The target is the transcription regulator AsnC/Lrp ligand binding domain-containing protein.

Target sequence: MRAPSQRRARAVRAFVLIEAKPGKALEAAARIAKIPGVLGAWACTGPYDVIAHVEAVDMKSVGRMVANTLQKVPGIDRTITCVAI

Starting nanobody, numbered sequentially along the chain: QVQLVESGGGSVQAGGSLRLSCAASGSIDDIAVYGWFRQAPGKEREGVAALVLYIGRRYYANSVKGRFTVSLDNAKNTVYLQMNSLKPEDTALYYCAASTSAGFSFEEFKKYAYWGQGTQVTVSA

Structure prediction before any mutation:
């Protein structure tokens, strides 16, 4: 009985690429991981300091979560949101 | 600014039901979370239920799971708390709260959320 699940809109998922202030990546990742809708958040050694995996009910909701919740975490400079297709 | 007006409180015998309403008005387009809180005399305000809009999830305090249900009527911008199987321990002043951010700790939420004036629920044995 799996056919009905293919008719439903699924949650929108995104990866948020985050630049953090020097020394703030671990603290920011820990706080981001506790935000409802964040599936995971990791401090990284690459060109971005934190990567967050997020979900929301639609694309507008992803944007609102990033702007109103995620970007207000102390120590964050910039974010880029990559919506999964 | 956001205004929240609670209603539906009252007195009921244990085992009874009540439905609280919270009408939201003002700049509500950016609200991310609605919550219900309660405060009994001499106690700290505690979370009862929350609805996080951008993920469509509902959260409940353990003491009310299975008995209380939070919901939203988008057309009326009204949040409800359906309270069933009420117990004397549920007696409290119930508050509706709303925030544009869901990432706050409880203390930050209390500071930055919009709050209603509260509605009294009294459950007699």
């Amino acid at each position: 009985m799996r056919a009905p699940s293919q008719r439903r809109a699924r949650a929108v998922r995104a990866f948020v690429l985050i630049e953090a202030k020097p020394g703030k990546a671990l603290e920011a990742a820990a706080r981001i991981a506790k935000i409802p809708g964040v599936l995971g958040a990791w401090a990284c050694t690459g060109p971005y300091d934190v990567i967050a995996h997020v979900e929301a009910v639609d694309m507008k909701s992803v944007g609102r979560m990033v702007a109103n919740t995620l970007q207000k975490v102390p120590g964050i400079d910039r974010t880029i949101t990559c919506v999964a297709i | 600014q956001v205004q929240l007006v609670e209603s539906g409180g009252g007195s009921v015998q244990a085992g009874g039901s009540l439905r609280l309403s919270c009408a939201a008005s003002g700049s509500i387009d950016d609200i991310a979370v609605y919550g219900w809180f309660r405060q009994a005399p001499g106690k700290e305000r505690e979370g009862v239920a929350a609805l996080v809009l951008y993920i469509g999830r509902r959260y409940y305090a353990n003491s009310v799971k299975g008995r209380f249900t939070v919901s939203l009527d988008n057309a009326k911008n009204t949040v409800y708390l359906q309270m069933n199987s009420l117990k004397p321990e549920d007696t409290a002043l119930y508050y509706c709260a709303a925030s544009t951010s869901a990432g706050f700790s409880f203390e930050e939420f209390k500071k930055y959320a919009y709050w209603g004036q509260g509605t009294q629920v009294t459950v007699s044995a």

All structures and binding effects described here come from computation, not from measurement.

## Val52 and Ile55

What happens if the binder's CDR2 takes two edits, valine 52 to leucine and isoleucine 55 to histidine? Both original residues rest against target Pro36, and Ile55 also covers target Gly37. Computed binding goes down sharply, and the candidate cannot be placed reliably on the target. This target loop may leave little room for reshaped side chains, though either edit could be responsible.

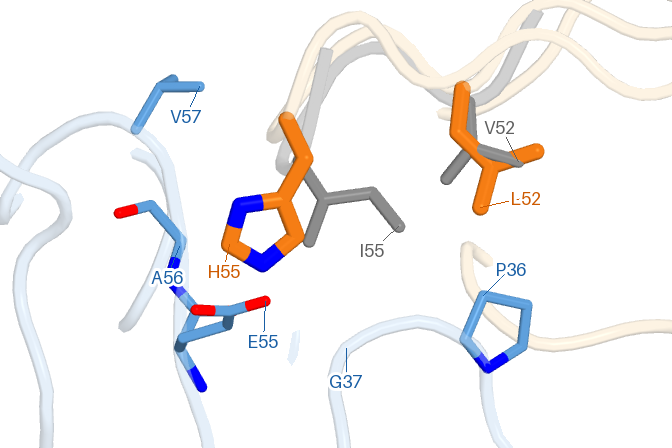
Isoleucine 55 to histidine and valine 52 to leucine are overlaid on the baseline pose, with old side chains gray, new ones orange and target residues, including Pro36 and Gly37, blue. In every panel, a dashed line is a polar contact in that particular model; the text counts only contacts that most of the models share.

## Ile55 and Tyr59

How does the binder fare with isoleucine 55 to aspartate and tyrosine 59 to asparagine? Ile55 lies against target Pro36 and Gly37, while Tyr59 only grazes Pro36. The modelled interaction gets much weaker, with no dependable arrangement of the complex. A charged aspartate is probably a poor substitute for a hydrocarbon beside the proline ring.

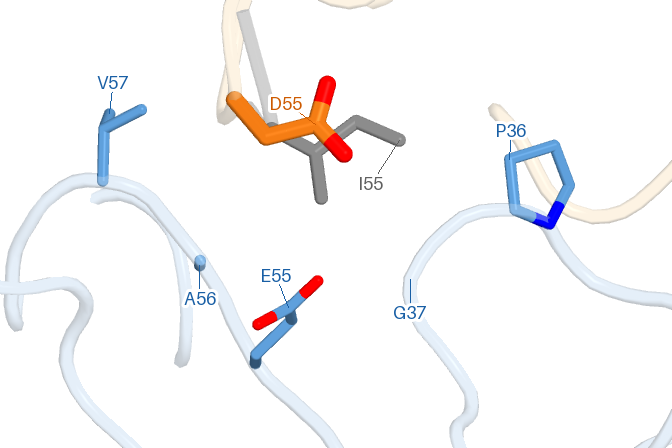
Isoleucine 55 to aspartate is overlaid on the baseline pose near target Pro36, Gly37 and Glu55.

## Tyr54 and Ile55

What follows from changing binder tyrosine 54 to tryptophan and isoleucine 55 to tyrosine? Tyr54 nestles against target Pro36, Ser61 and Met65, hydrogen-bonds to the Pro36 backbone, and pairs its own backbone with that of target Val57. Ile55 covers Pro36 and Gly37 beside it. The candidate is predicted to bind far more weakly. Its position is uncertain, but larger rings may disrupt a close fit.

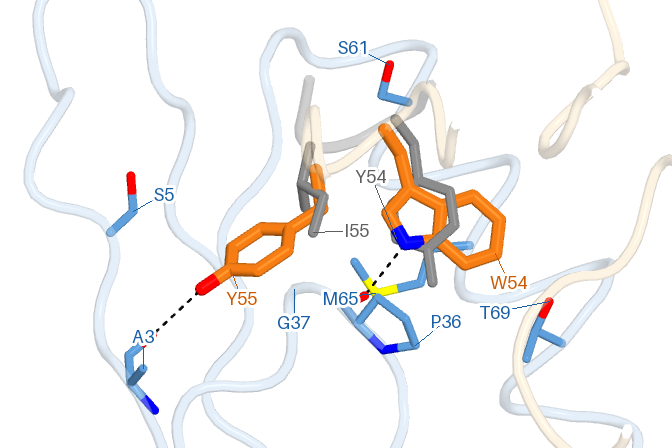
Tyrosine 54 to tryptophan and isoleucine 55 to tyrosine appear with target Pro36, Gly37, Ser61 and Met65.

## Asp29 and Ser101

What about aspartate 29 to glutamate in CDR1 and serine 101 to glutamine in CDR3? The Asp29 backbone hydrogen-bonds to target Arg64, and Ser101 bonds to target Thr69 and the Asn68 backbone. The pair is predicted to impair binding severely, and no trustworthy contacts emerge. Glutamine may be too long to reproduce serine's short-range bonds to the target helix.

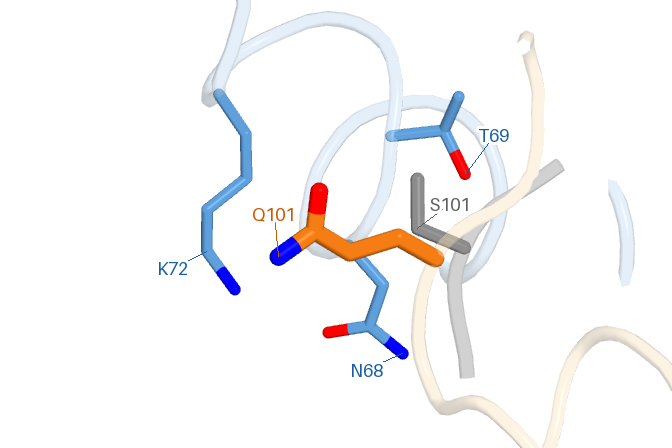
Serine 101 to glutamine is shown with target Asn68, Thr69 and Lys72.

## Gly103 and Glu108

How does CDR3 respond to glycine 103 to methionine and glutamate 108 to tyrosine? Gly103 brushes target Arg31, Ile35 and Thr69, while Glu108 forms a salt bridge with Arg31. Computed binding goes down, and the placement becomes unreliable. Losing the charge pair is a possible cause, but the two edits cannot be separated.

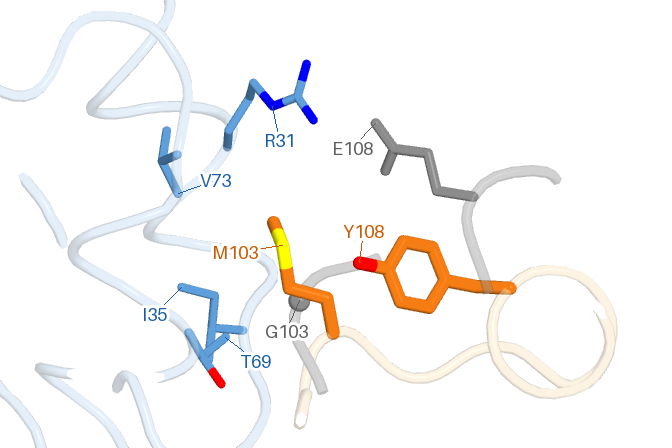
Glycine 103 to methionine and glutamate 108 to tyrosine appear with target Arg31, Ile35, Thr69 and Val73.

## Asp29 and Tyr54

What if the binder takes aspartate 29 to threonine and tyrosine 54 to asparagine? Asp29 bonds to target Arg64 through its backbone, and Tyr54 spans target Pro36, Ser61 and Met65. The edits are predicted to destabilize the complex greatly, leaving its geometry unresolved. Asparagine can form hydrogen bonds but probably lacks the reach and surface of the ring.

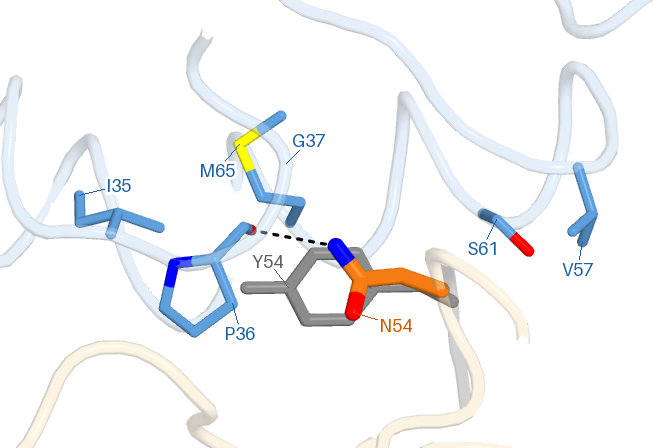
Tyrosine 54 to asparagine is shown with target Pro36, Val57, Ser61 and Met65.

## Tyr54 and Thr100

Where do the binder edits tyrosine 54 to methionine and threonine 100 to glutamate lead? Tyr54 both presses against and hydrogen-bonds to target Pro36, whereas Thr100 skims target Asn68, Thr69 and Lys72. The modelled interaction gets far weaker, with no clear docking position. Methionine is hydrophobic, but the site may need tyrosine's flat ring and hydroxyl.

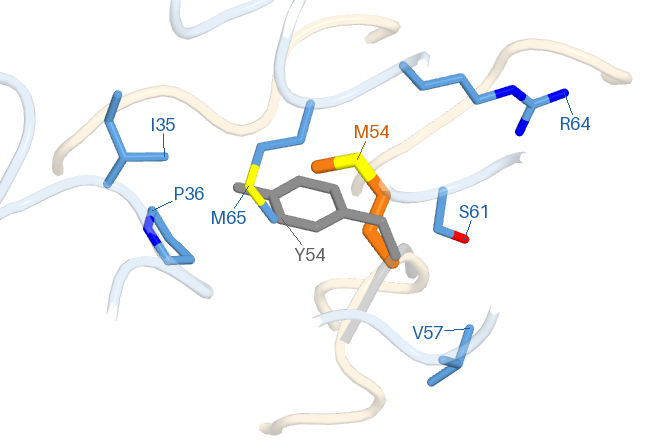
Tyrosine 54 to methionine appears with target Pro36, Ser61, Arg64 and Met65.

## Leu53 and Gly103

What comes of changing binder leucine 53 to threonine and glycine 103 to leucine? Leu53 grazes target Val57, and Gly103 makes only faint contact with target Arg31, Ile35 and Thr69. This candidate is predicted to bind more tightly, and it replaces the starting design as the baseline, carrying both edits forward.

Leu103 settles against target Arg31, Ile35, Lys72 and Val73, and its backbone hydrogen-bonds to Arg31. Thr53 still only grazes Val57, and binder Ser101 loses its bond to the target Asn68 backbone. Leucine plausibly fills a hydrophobic patch that includes the carbon stems of the arginine and lysine, although a contribution from Thr53 cannot be excluded.

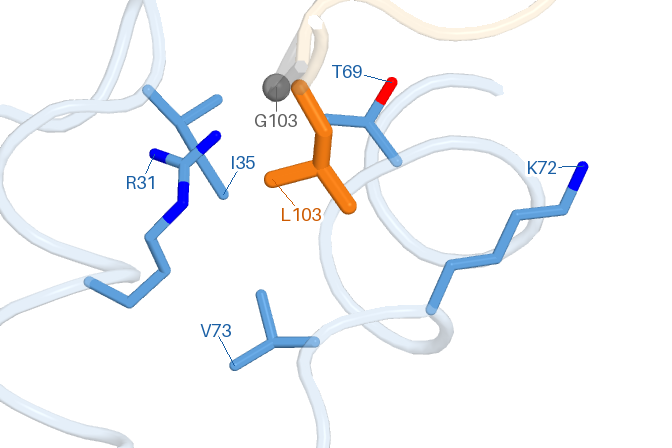
Glycine 103 to leucine is shown with target Arg31, Ile35, Lys72 and Val73.

## Asp29 and Ile55

How does this baseline take aspartate 29 to tryptophan and isoleucine 55 to glutamate? The Asp29 backbone bonds to target Arg64, and Ile55 lies over target Pro36 and Gly37. Computed binding goes down steeply, and the new contacts cannot be read with confidence. As with aspartate earlier, a negative charge may sit poorly against this loop, particularly with the target's own Glu55 nearby.

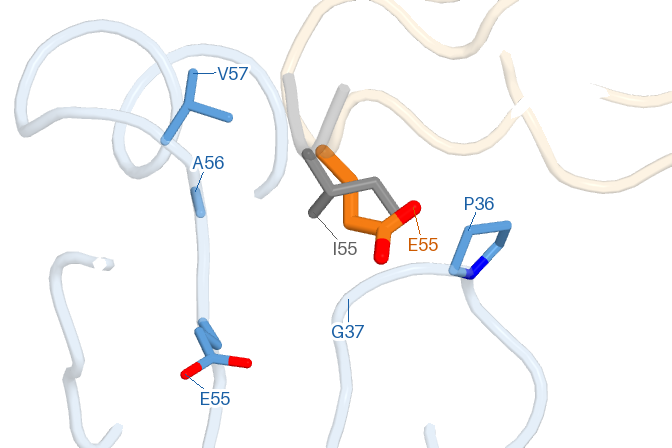
Isoleucine 55 to glutamate appears with target Pro36, Gly37 and Glu55.

## Asp30 and Leu103

What is the effect of binder aspartate 30 to glycine with leucine 103 to asparagine? Asp30 forms a salt bridge with target Arg64, and Leu103 sits among target Arg31, Ile35, Lys72 and Val73. The edits are predicted to impair binding. Gly30 merely brushes target Asn68, while Asn103 meets target Ile35 and Thr69. The lost salt bridge and the reduced hydrophobic contact may both contribute.

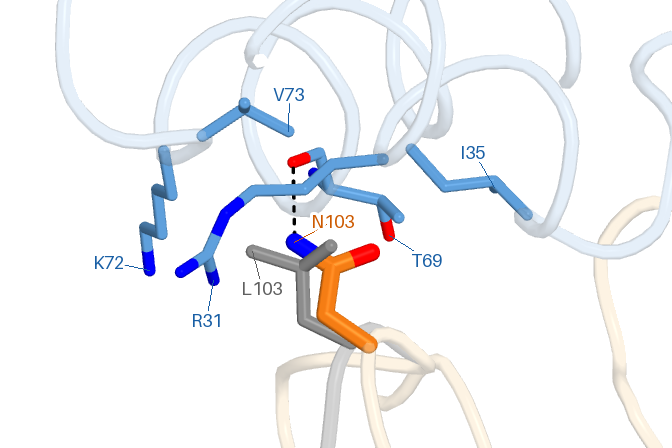
Leucine 103 to asparagine is shown with target Arg31, Ile35, Thr69, Lys72 and Val73.

## Thr53 and Leu103

What do threonine 53 to tryptophan and leucine 103 to glutamate do to the binder? Thr53 hardly reaches target Val57, while Leu103 occupies the patch around target Ile35 and Val73. The candidate is predicted to bind much more weakly and has no well-defined placement. Bulk next to binder Tyr54 or charge on the patch could be the cause.

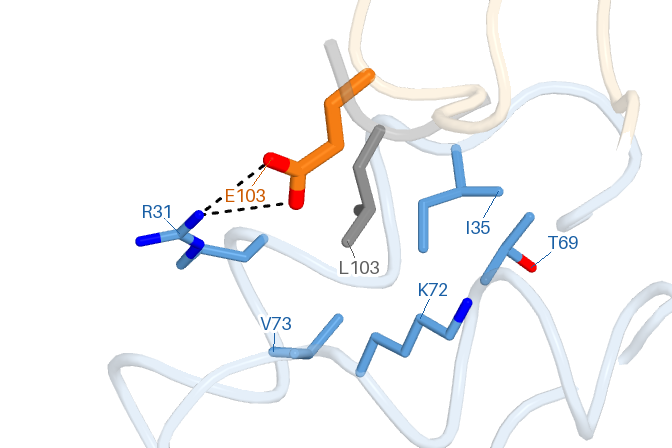
Leucine 103 to glutamate appears with target Arg31, Ile35 and Val73.

## Leu103 and Glu108

What if leucine 103 to glutamate comes with glutamate 108 to aspartate instead? Binder Leu103 contacts target Arg31, Ile35, Lys72 and Val73, and in this baseline Glu108 has no lasting target partner. Computed binding is essentially unchanged, so the baseline keeps Leu103 and Glu108.

Glu103 forms a salt bridge with Arg31 and leans on Ile35, which may compensate for the missing leucine. Binder Asp30 gains a hydrogen bond to target Asn68, binder Ile55 reaches target Ala56, and binder Phe106 replaces Ala102 against target Pro36. That glutamate is tolerated here casts suspicion on Trp53 in the previous candidate.

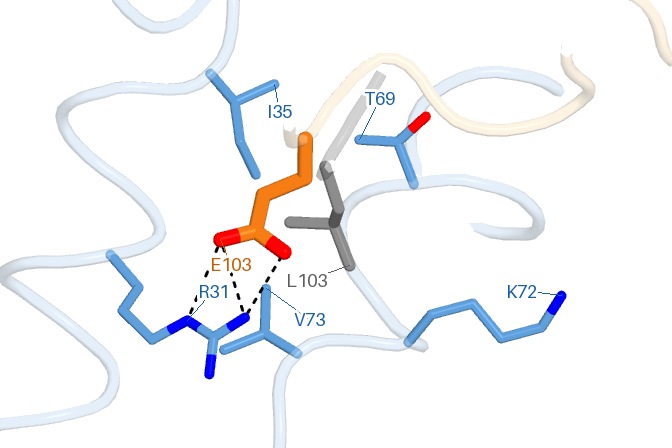
Leucine 103 to glutamate is shown with target Arg31, Ile35 and Lys72.

## Tyr54 and Arg57

How does CDR2 handle tyrosine 54 to methionine and arginine 57 to glutamate? Tyr54 links target Pro36 with Ser61 and Met65, and binder Arg57 forms a salt bridge with target Glu55. The pair is predicted to destabilize the complex markedly, with no reliable structure to inspect. Besides removing the ring, it may turn a charge attraction into repulsion.

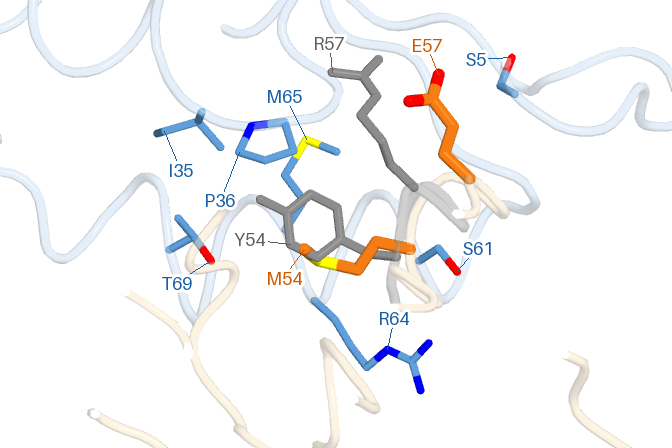
Tyrosine 54 to methionine and arginine 57 to glutamate appear with target Pro36, Ser61 and Met65.

## Asp29 and Tyr54 revisited

What results from binder aspartate 29 to tyrosine and tyrosine 54 to alanine? Asp29 makes its backbone bond to target Arg64, and Tyr54 rests on target Pro36, Ser61 and Met65. The modelled interaction gets much weaker, and the binder's orientation is in doubt. Alanine's methyl group probably leaves most of the tyrosine's space empty.

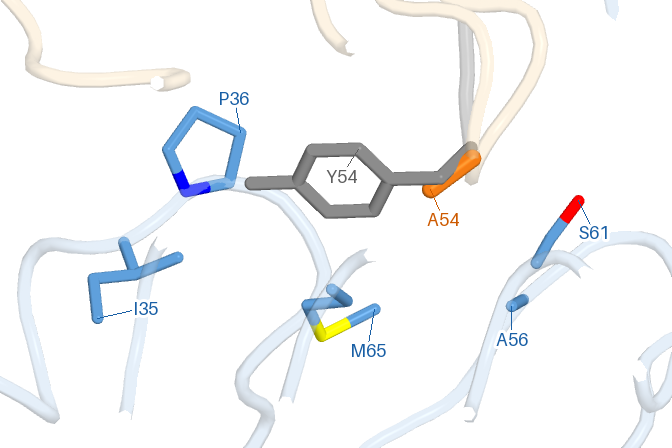
Tyrosine 54 to alanine is shown with target Pro36, Ser61 and Met65.

## Arg58 and Thr100

How do arginine 58 to proline and threonine 100 to glutamate play out in the binder? Arg58 has no consistent contact with the target, and Thr100 lightly touches target Asn68, Thr69 and Lys72. The edits are predicted to improve binding, and both enter the baseline.

Pro58 makes no regular contact either, and Glu100 only skims Asn68 and Thr69, so their own contacts do not explain the gain. Elsewhere, binder Asp30 adds a hydrogen bond to Asn68, and binder Phe106 takes over from Ala102 against target Pro36, perhaps reflecting a shift in the loops. The result also suggests that losing Tyr54 was the main problem in the earlier candidate carrying Glu100.

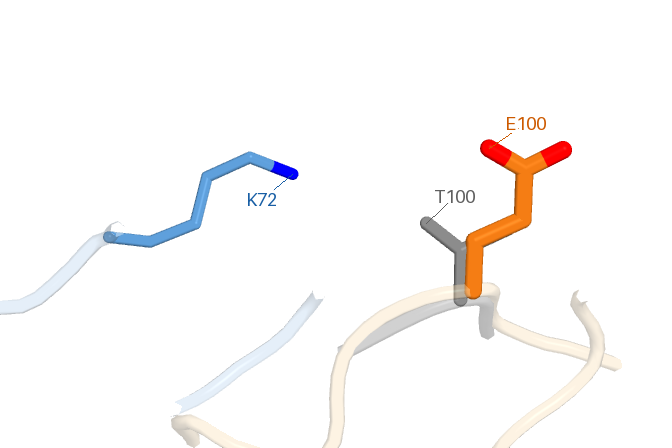
Threonine 100 to glutamate appears with target Lys72.

## Ile55 and Tyr59 revisited

What happens to this baseline with isoleucine 55 to tyrosine and tyrosine 59 to tryptophan? Ile55 covers target Pro36 and Gly37, and Tyr59 just reaches Pro36. Computed binding goes down a long way, and no convincing arrangement emerges. Both candidates with Tyr55 fare poorly, hinting that a ring fits badly here, though each carries another edit.

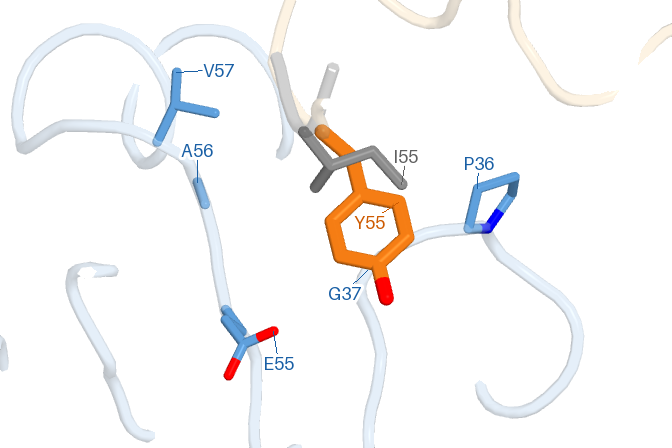
Isoleucine 55 to tyrosine is shown with target Pro36, Gly37 and Ala56.

## Ala32 and Ile55

What about alanine 32 to asparagine in CDR1 and isoleucine 55 to valine in CDR2? Ala32 brushes target Thr69, and Ile55 rests on target Pro36 and Gly37. The candidate is predicted to bind far more weakly, so the baseline stands.

Asn32 hydrogen-bonds to Thr69, but Val55 loses Pro36 and only grazes target Gly37, Glu55, Ala56 and Val57. Binder Asp30 gives up its salt bridge with target Arg64 and now bonds to target Asn68 through its backbone instead. Binder Thr53 gains a hydrogen bond to Arg64, while binder Phe106 leaves Pro36. The new bonds apparently cannot make up for the lost packing and charge pair.

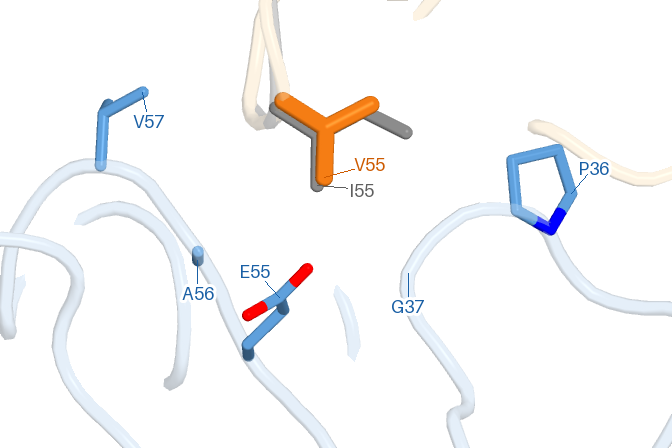
Isoleucine 55 to valine appears with target Pro36, Gly37, Glu55, Ala56 and Val57.

## The resulting design

The best design combines leucine 53 to threonine, arginine 58 to proline, threonine 100 to glutamate and glycine 103 to leucine. It is predicted to bind far more tightly than the starting nanobody, with moderate confidence in the modelled interface.

Final sequence: QVQLVESGGGSVQAGGSLRLSCAASGSIDDIAVYGWFRQAPGKEREGVAALVTYIGRPYYANSVKGRFTVSLDNAKNTVYLQMNSLKPEDTALYYCAASESALFSFEEFKKYAYWGQGTQVTVSA

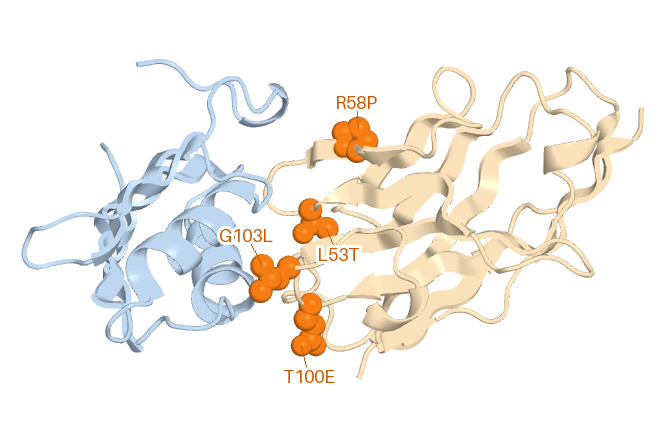
The whole final complex shows the target in pale blue and the binder in pale orange, with side chains that differ from the start as orange spheres.

The predictions favor a binder that surrounds target Pro36 with Val52, Tyr54, Ile55 and Phe106. Position 54 appears to need tyrosine's ring and hydrogen bonding, and position 55 a branched hydrocarbon of isoleucine's size. Every candidate that alters either is predicted to bind far more weakly, although none changes one residue alone.

At binder position 103, the predictions favor leucine against target Arg31, Ile35, Lys72 and Val73. Glutamate paired with Arg31 does about as well when accompanied by binder Asp108. The polar contacts of the favored design join binder Asp30 to target Arg64 and Asn68, binder Arg57 to target Glu55, and the binder's Ala102 backbone to target Thr69.

The computed gains come from editing positions with little or no initial contact. The predictions argue against replacing binder Tyr54 or Ile55 and, more tentatively, against a bulky ring at 53, a longer side chain at 101, or removing or reversing the charges at 30 and 57.